Researcher: A binder at this site has to suit a helical surface where charged side chains sit among aromatic and aliphatic ones. The target is archaeal large ribosomal subunit protein uL13, and the binder is a nanobody, numbered sequentially rather than by an antibody scheme.

Target: MTVIDAEGAILGRLASEVAKRVLRGEEIVIVNAEMVVITGNKDWIIKTYQEEREKKNVANPRRFGPKFPRRPDDILRRTIRKMLPYKKPKGREAFKRVKVYVGNPKNLTVDEKISHKLNTTKYITLAELSKHLGAKF

Starting nanobody: QVQLVESGGGLVQAGGSLRLSCAASGYPFSRLRFGWYRQAPGKERELVAGITSRGRYTYYADSVKGRFTISRDNAKNTVYLQMNSLKPEDTAVYYCAAGRYPDNEFEYWGQGTQVTVSS

This is the structural model for those sequences.
């Protein structure tokens, strides 16, 4: 089990690295998911996620199915899932090796920090994005 | 594979108007979000307008707000950029971009169309 502090990590890069490692069999816990960032124009990013939140899930039409995730940990976990071959058993087993937390509620000792240099001042944290989506965390 | 083809560029006098078109194929159009980027000589490519997959939300850069309008026509599988009150500073190659997922990165790009605004 590897505990990763994700503060300052770029969402797509972090998710890709974690997906590769769990496919190899590594068990990973990510803490501080709310401090992960998405680079780019804030207003555009918020609007894109807001529209996804407003979509209906047609897989279960008699009740509103799960909406697009709002919480930082759920957004990160979904991003990792998209990078796994989830239709295959290997991908589903790899996804079971991922745990993601807002903050560090279990007071786990951090083994590794993943952060990325930002070459831009245009970014949003998952915390701020999630607040715009109406999440409490 | 998504294909994007821009058209409608050309030479126009300052204060004039142009309408750019971007025809999309190879993926369900209603599932794509779109952006228009521009790149002037010696400058970085910049996002000037965006429209979400259902068209509920739009984005405009401050430099084009009130002058440019992005729209989509799902019946024609086409995205438009209406450019009014054009300035010489709007001279650039304009690119249509499309993406399937809600992040700031666009996966698919057109070849670009030149817009030249003369004084």
């Amino acid at each position: 089990m590897t505990v990763i502090d994700a503060e300052g990590a770029i969402l797509g890069r972090l998710a890709s690295e974690v997906a590769k490692r769990v496919l190899r069999g590594e068990e990973i816990v990510i803490v501080n998911a709310e401090m992960v960032v998405i680079t780019g124009n804030k207003d555009w990013i918020i609007k894109t996620y807001q529209e996804e939140r407003e979509k209906k899930n047609v897989a279960n039409p008699r009740r509103f199915g799960p909406k697009f995730p709002r919480r930082p940990d759920d957004i990160l976990r979904r991003t990792i899932r998209k990078m796994l071959p989830y239709k295959k058993p290997k991908g589903r087993e790899a996804f079971k090796r991922v745990k993601v937390y807002v903050g560090n509620p279990k007071n786990l000792t951090v083994d590794e920090k993943i952060s990325h240099k930002l070459n831009t001042t245009k970014y949003i944290t998952l915390a701020e994005l999630s607040k715009h989506l109406g999440a409490k965390f | 594979q998504v294909q994007l083809v821009e058209s409608g560029g050309g030479l126009v006098q300052a204060g004039g108007s142009l309408r750019l078109s971007c025809a999309a194929s190879g993926y369900p159009f209603s599932r794509l979000r779109f952006g228009w980027y521009r790149q002037a000589p010696g400058k970085e490519r910049e996002l000037v307008a965006g429209i979400t997959s259902r068209g509920r939300y739009t984005y405009y850069a401050d430099s084009v707000k009130g002058r440019f309008t992005i729209s989509r026509d799902n019946a024609k599988n086409t995205v438009y950029l209406q450019m009014n009150s054009l300035k010489p500073e709007d001279t650039a190659v304009y690119y249509c971009a499309a993406g399937r997922y809600p992040d700031n990165e666009f996966e698919y790009w057109g070849q670009g169309t030149q817009v030249t605004v003369s004084s």

What does E107D in CDR3 do?

Modeller: All structures and binding effects here are computed, and none is measured. Binder E107 has no lasting contact with the target, and the variant ranks about the same, so the starting design stays the baseline. D107 also makes no stable contact, which probably explains why shortening the acid matters little.

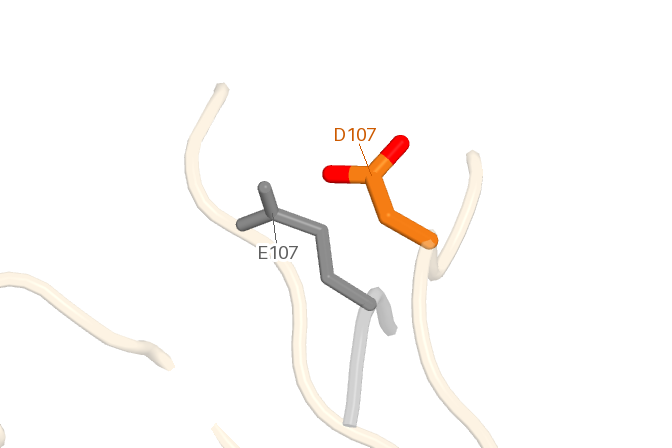
E107D is shown with the old side chain gray and the new one orange; target residues, blue in other close-ups, are too distant to appear. In every panel, a dashed line is a polar contact in that particular model; only those that persist from model to model count as bonds in the text.

Researcher: What about G50Y with Y101F?

Modeller: G50 in CDR2 grazes target W44, and Y101 in CDR3 rests against target K82. The pair ranks far worse and is dropped. No reliable binding arrangement emerges. A ring replacing glycine may crowd the interface, but neither swap is isolated.

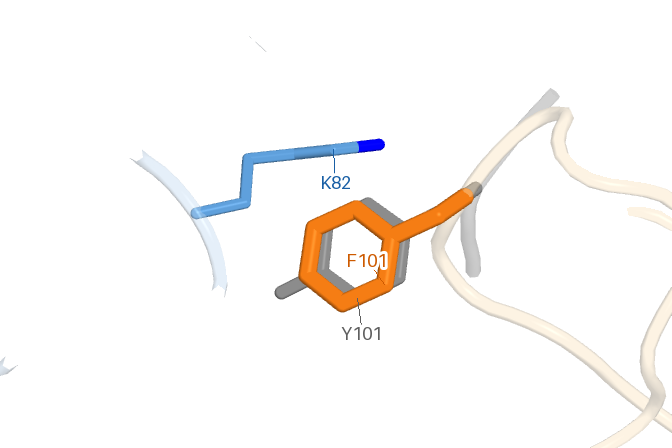
Y101F is shown beside target K82.

Researcher: And Y57T on its own?

Modeller: Y57 in CDR2 lies across target K47, Q50, E51 and E54, hydrogen bonding to E54. The modelled interaction gets weaker, so tyrosine stays. Threonine reaches only K47, and binder S53 and G55 lose their hydrogen bonds to target E51. The ring probably both covers the helix and steadies its own loop.

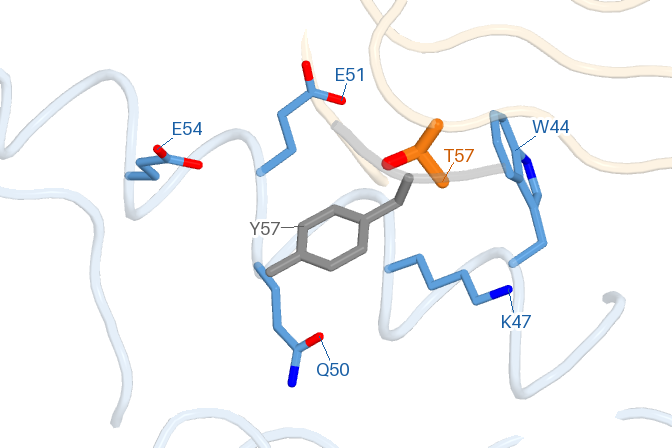
Y57T is shown with target W44, K47, Q50, E51 and E54.

Researcher: How does R33F fare?

Modeller: R33 in CDR1 only brushes target W44 and T48. The ranking is essentially unchanged, and arginine stays. Phenylalanine settles against W44 while small contacts shift elsewhere, so the added aromatic contact apparently brings no net benefit.

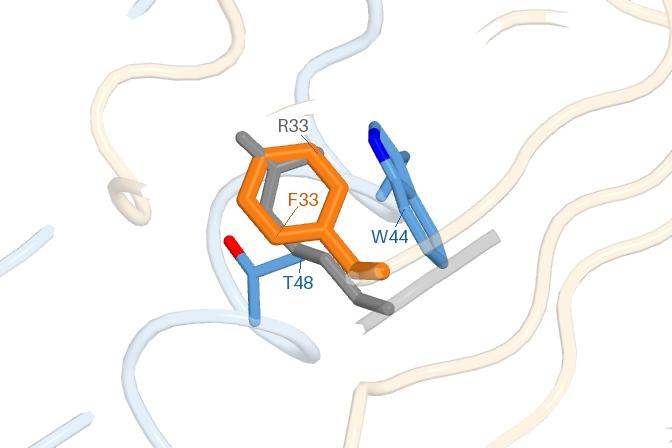
R33F is shown near target W44 and T48.

Researcher: What happens with Y57L and Y101Q?

Modeller: These replace the CDR2 tyrosine bonded to target E54 and the CDR3 tyrosine touching target K82. Together they are computed to be highly unfavorable, and the baseline holds. The nanobody's placement becomes uncertain. Losing the Y57 ring and hydroxyl is a plausible cause, though Y101Q could contribute.

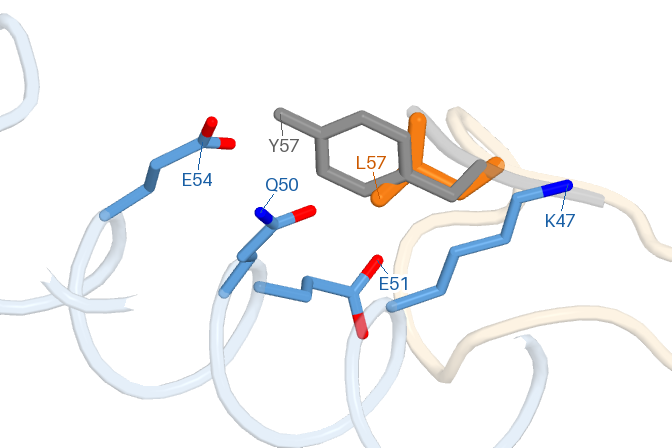
Y57L is shown with target K47, Q50, E51 and E54.

Researcher: Take S53P, P102R and N104G together.

Modeller: S53 in CDR2 hydrogen bonds to target E51 through both backbone and side chain. In CDR3, P102 contacts target T48, Y49, E52 and F68, while N104 bonds to the backbone of target T39 and touches G40 and I45. This variant ranks far lower and is discarded, with no dependable pose to inspect. Proline lacks serine's hydroxyl and backbone NH, which may matter, but the swaps cannot be separated.

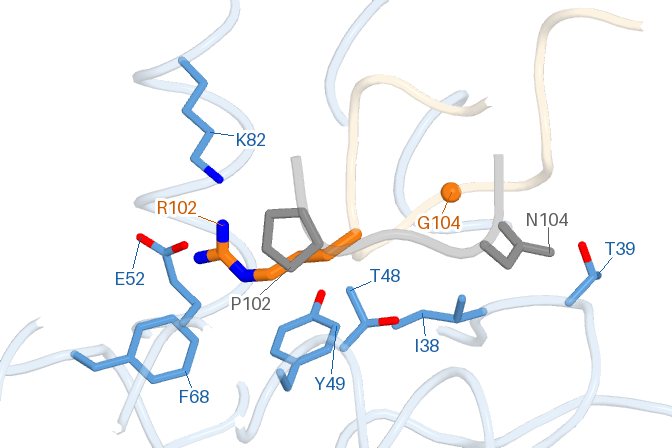
P102R and N104G are shown with target residues including T39, T48, Y49, E52 and F68.

Researcher: What about R54Y, Y57Q and P102W?

Modeller: R54 in CDR2 touches target E51 and K55, with a backbone bond to E51. Binder Y57 covers the same helix, and P102 sits against target Y49 and its neighbors. The combination is expected to hurt badly and is not kept. Its geometry is unresolved, so lost tyrosine contacts and tryptophan crowding are only possibilities.

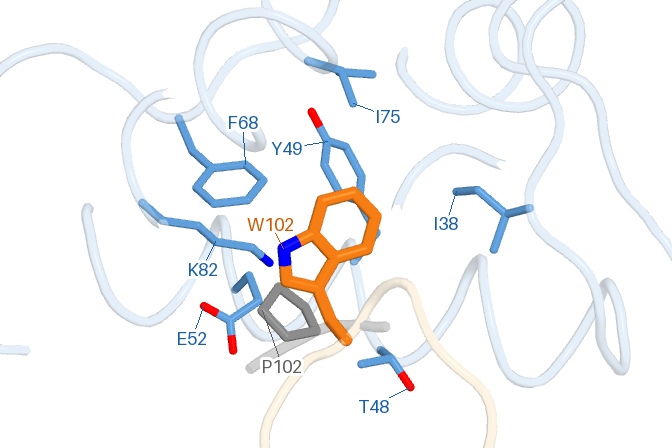
P102W is shown with target residues including T48, Y49, E52 and F68.

Researcher: And I51N, R56Y and Y57F, all in CDR2?

Modeller: Binder I51 skims target W44. R56 makes a backbone bond to target E51 and a salt bridge with target E54, which binder Y57 also hydrogen bonds. The modelled interaction gets much weaker, leaving the baseline in place. No trustworthy contacts can be read. Removing both polar partners of E54 may be costly, and N51 might disturb the loop.

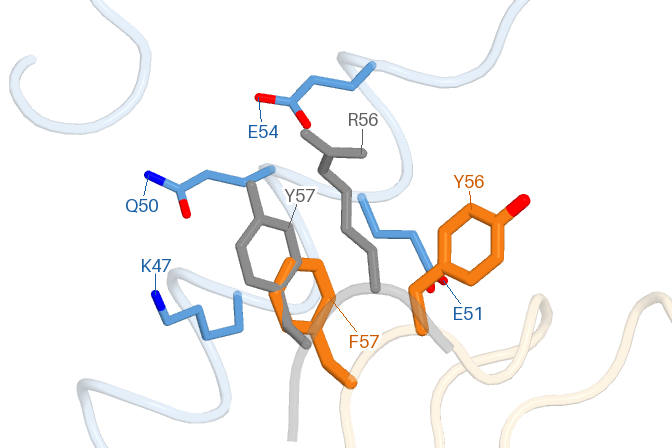
Y57F and R56Y are shown with target K47, Q50, E51 and E54.

Researcher: What do Y101F, P102T and D103S do in CDR3?

Modeller: Binder Y101 touches target K82, P102 meets target T48, Y49, E52 and F68, and D103 hardly reaches target Y49. The variant ranks better and becomes the baseline. T102 hydrogen bonds to target Y49 and S103 contacts target L11. F101 has no stable partner, and binder N104 loses its bond to target T39. The new contacts may outweigh those losses, though no single swap can take credit.

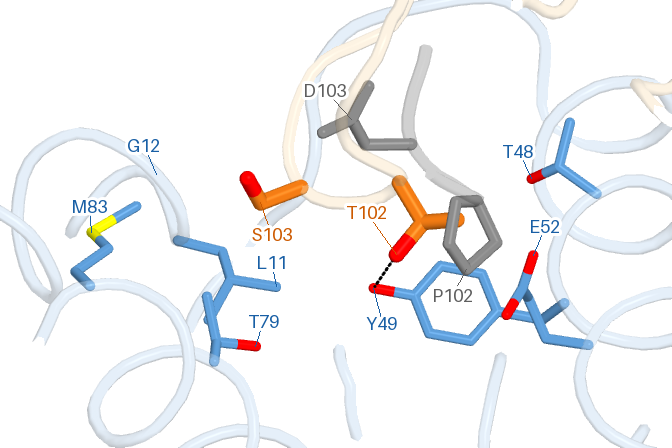
P102T and D103S are shown with target residues including L11, T48, Y49 and E52.

Researcher: How about G50N with Y57R?

Modeller: Binder G50 still grazes target W44, and Y57 still spans the target helix from K47 to E54. The pair ranks far below the new baseline and is set aside. There is no convincing pose to explain why, although every variant lacking Y57 so far has lost ground.

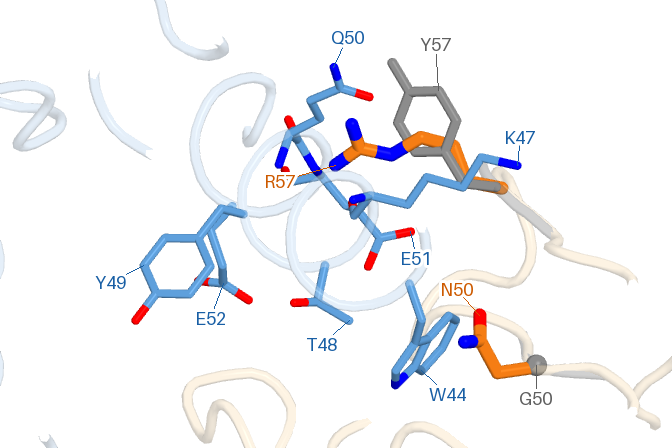
Y57R and G50N are laid onto the earlier design's pose, near target residues including W44, K47, Q50 and E51.

Researcher: And E105L with F106Q?

Modeller: Both CDR3 residues lean on target W44, and E105 also touches target G40 and bonds to the backbone of N41. The change is computed to be favorable, and both swaps carry forward. L105 nestles against target W44, I45 and T48, while Q106 only brushes G40. Leucine probably suits this largely nonpolar patch better than a carboxylate, but its effect is not isolated.

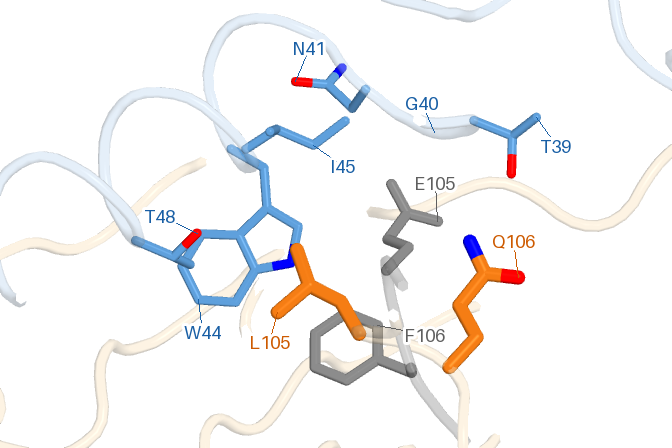
E105L and F106Q are shown with target T39, G40, N41, W44, I45 and T48.

Researcher: What comes of R33I, S53P and S103G?

Modeller: In this baseline, R33 touches target W44 and forms a salt bridge with E52, near the like-charged K55. Binder S53 bonds to target E51, and S103 meets target L11. The variant ranks far worse and is dropped. I33 contacts target W44 and T48, and the G103 backbone bonds to T48. However, P53 loses the E51 bonds and binder T102 loses its bond to target Y49, suggesting that both loops are unsettled.

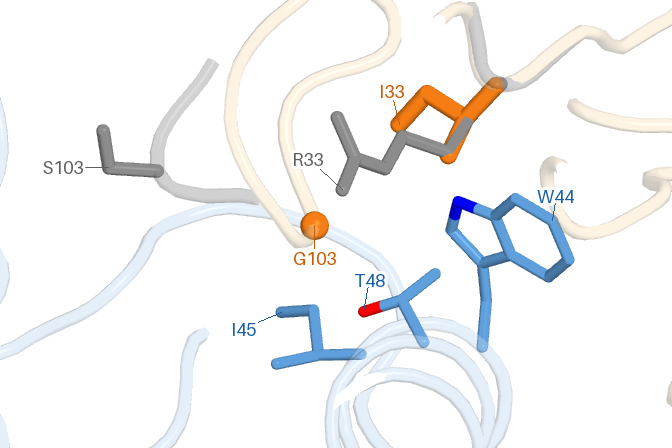
S103G and R33I are shown with target W44, I45 and T48, with the old binder laid onto the new pose.

Researcher: What about S103R alone?

Modeller: It replaces the serine touching target L11. The swap is expected to hurt, so serine stays. Arginine finds no lasting partner, and binder R33 loses its salt bridge with target E52. A charged group seems poorly suited to the nonpolar surroundings of L11.

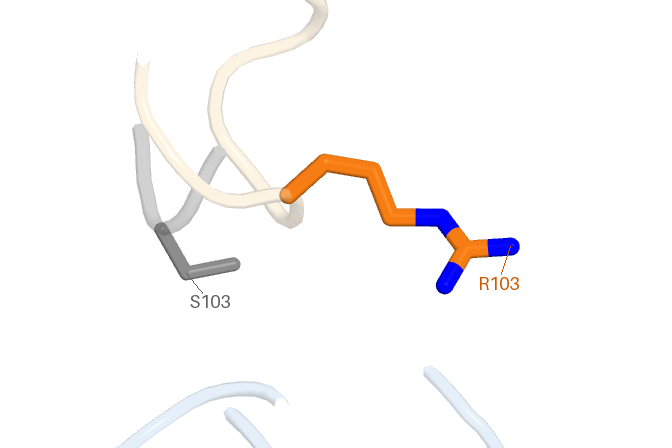
S103R is shown with the old binder laid onto the new pose and no target residue near enough to draw.

Researcher: And T52R?

Modeller: T52 in CDR2 sits against target W44, T48 and E51, hydrogen bonding to E51. The modelled interaction becomes far weaker, and threonine is retained. The variant cannot be placed reliably, but arginine is probably too long for such a closely fitted position.

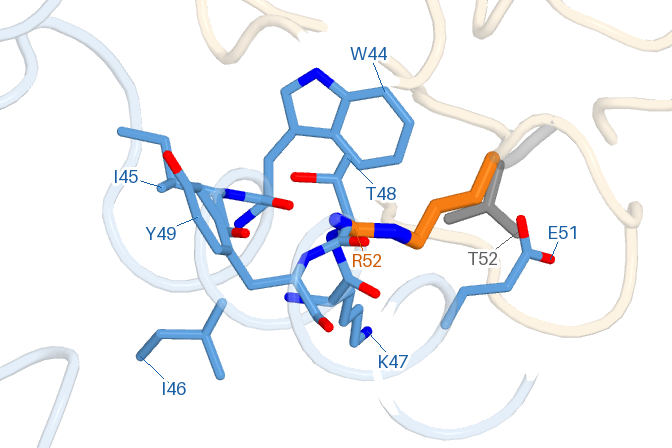
T52R is laid onto the earlier design's pose, among target residues including W44, T48 and E51.

Researcher: How does S103Y fare?

Modeller: Again the binder serine touches only target L11. This variant ranks higher and is kept. Tyrosine reaches target L11, G12, I38, T79 and M83. Its broad, uncharged ring likely fills a mostly hydrophobic patch that serine leaves uncovered and arginine fails to engage.

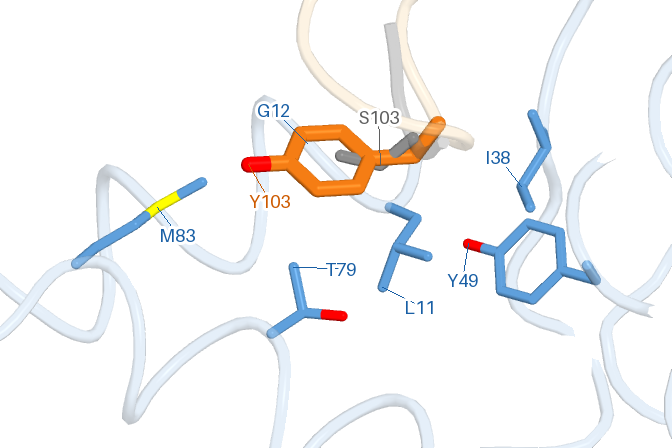
S103Y is shown with target L11, G12, I38, Y49, T79 and M83.

Researcher: Which design ranks best overall?

Modeller: That one, carrying Y101F, P102T, D103Y, E105L and F106Q relative to the start. It ranks far better than the starting nanobody, and its interface is predicted with confidence.

Final nanobody: QVQLVESGGGLVQAGGSLRLSCAASGYPFSRLRFGWYRQAPGKERELVAGITSRGRYTYYADSVKGRFTISRDNAKNTVYLQMNSLKPEDTAVYYCAAGRFTYNLQEYWGQGTQVTVSS

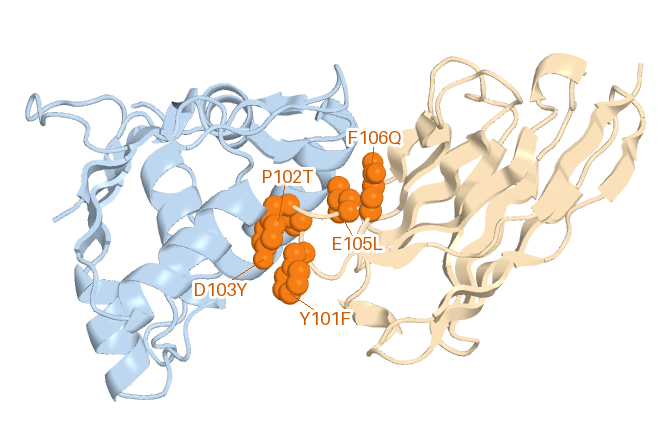
The final complex shows the target in pale blue and the binder in pale orange, with side chains that differ from the start as orange spheres.

Researcher: So what does this target want from a binder?

Modeller: The predictions favor a polar grip from CDR2 and largely nonpolar coverage from CDR3. In CDR2, the small hydroxyl side chains of T52 and S53 join the backbone of residues 53 to 56 in holding target E51. Binder R56 and Y57 pair with target E54, with the tyrosine ring lying along the helix, while framework L47 and CDR2 Y59 cover target N41 and W44.

In CDR3, they favor a large, uncharged aromatic at 103 for the patch around target L11 and M83. A small hydroxyl at 102 for target Y49 and an aliphatic side chain at 105 for target W44 and I45 also look useful, though that evidence comes from combined swaps. The predictions argue against arginine at binder 52 or 103 and against replacing Y57. Less certainly, they also disfavor proline at 53 and larger residues in place of G50.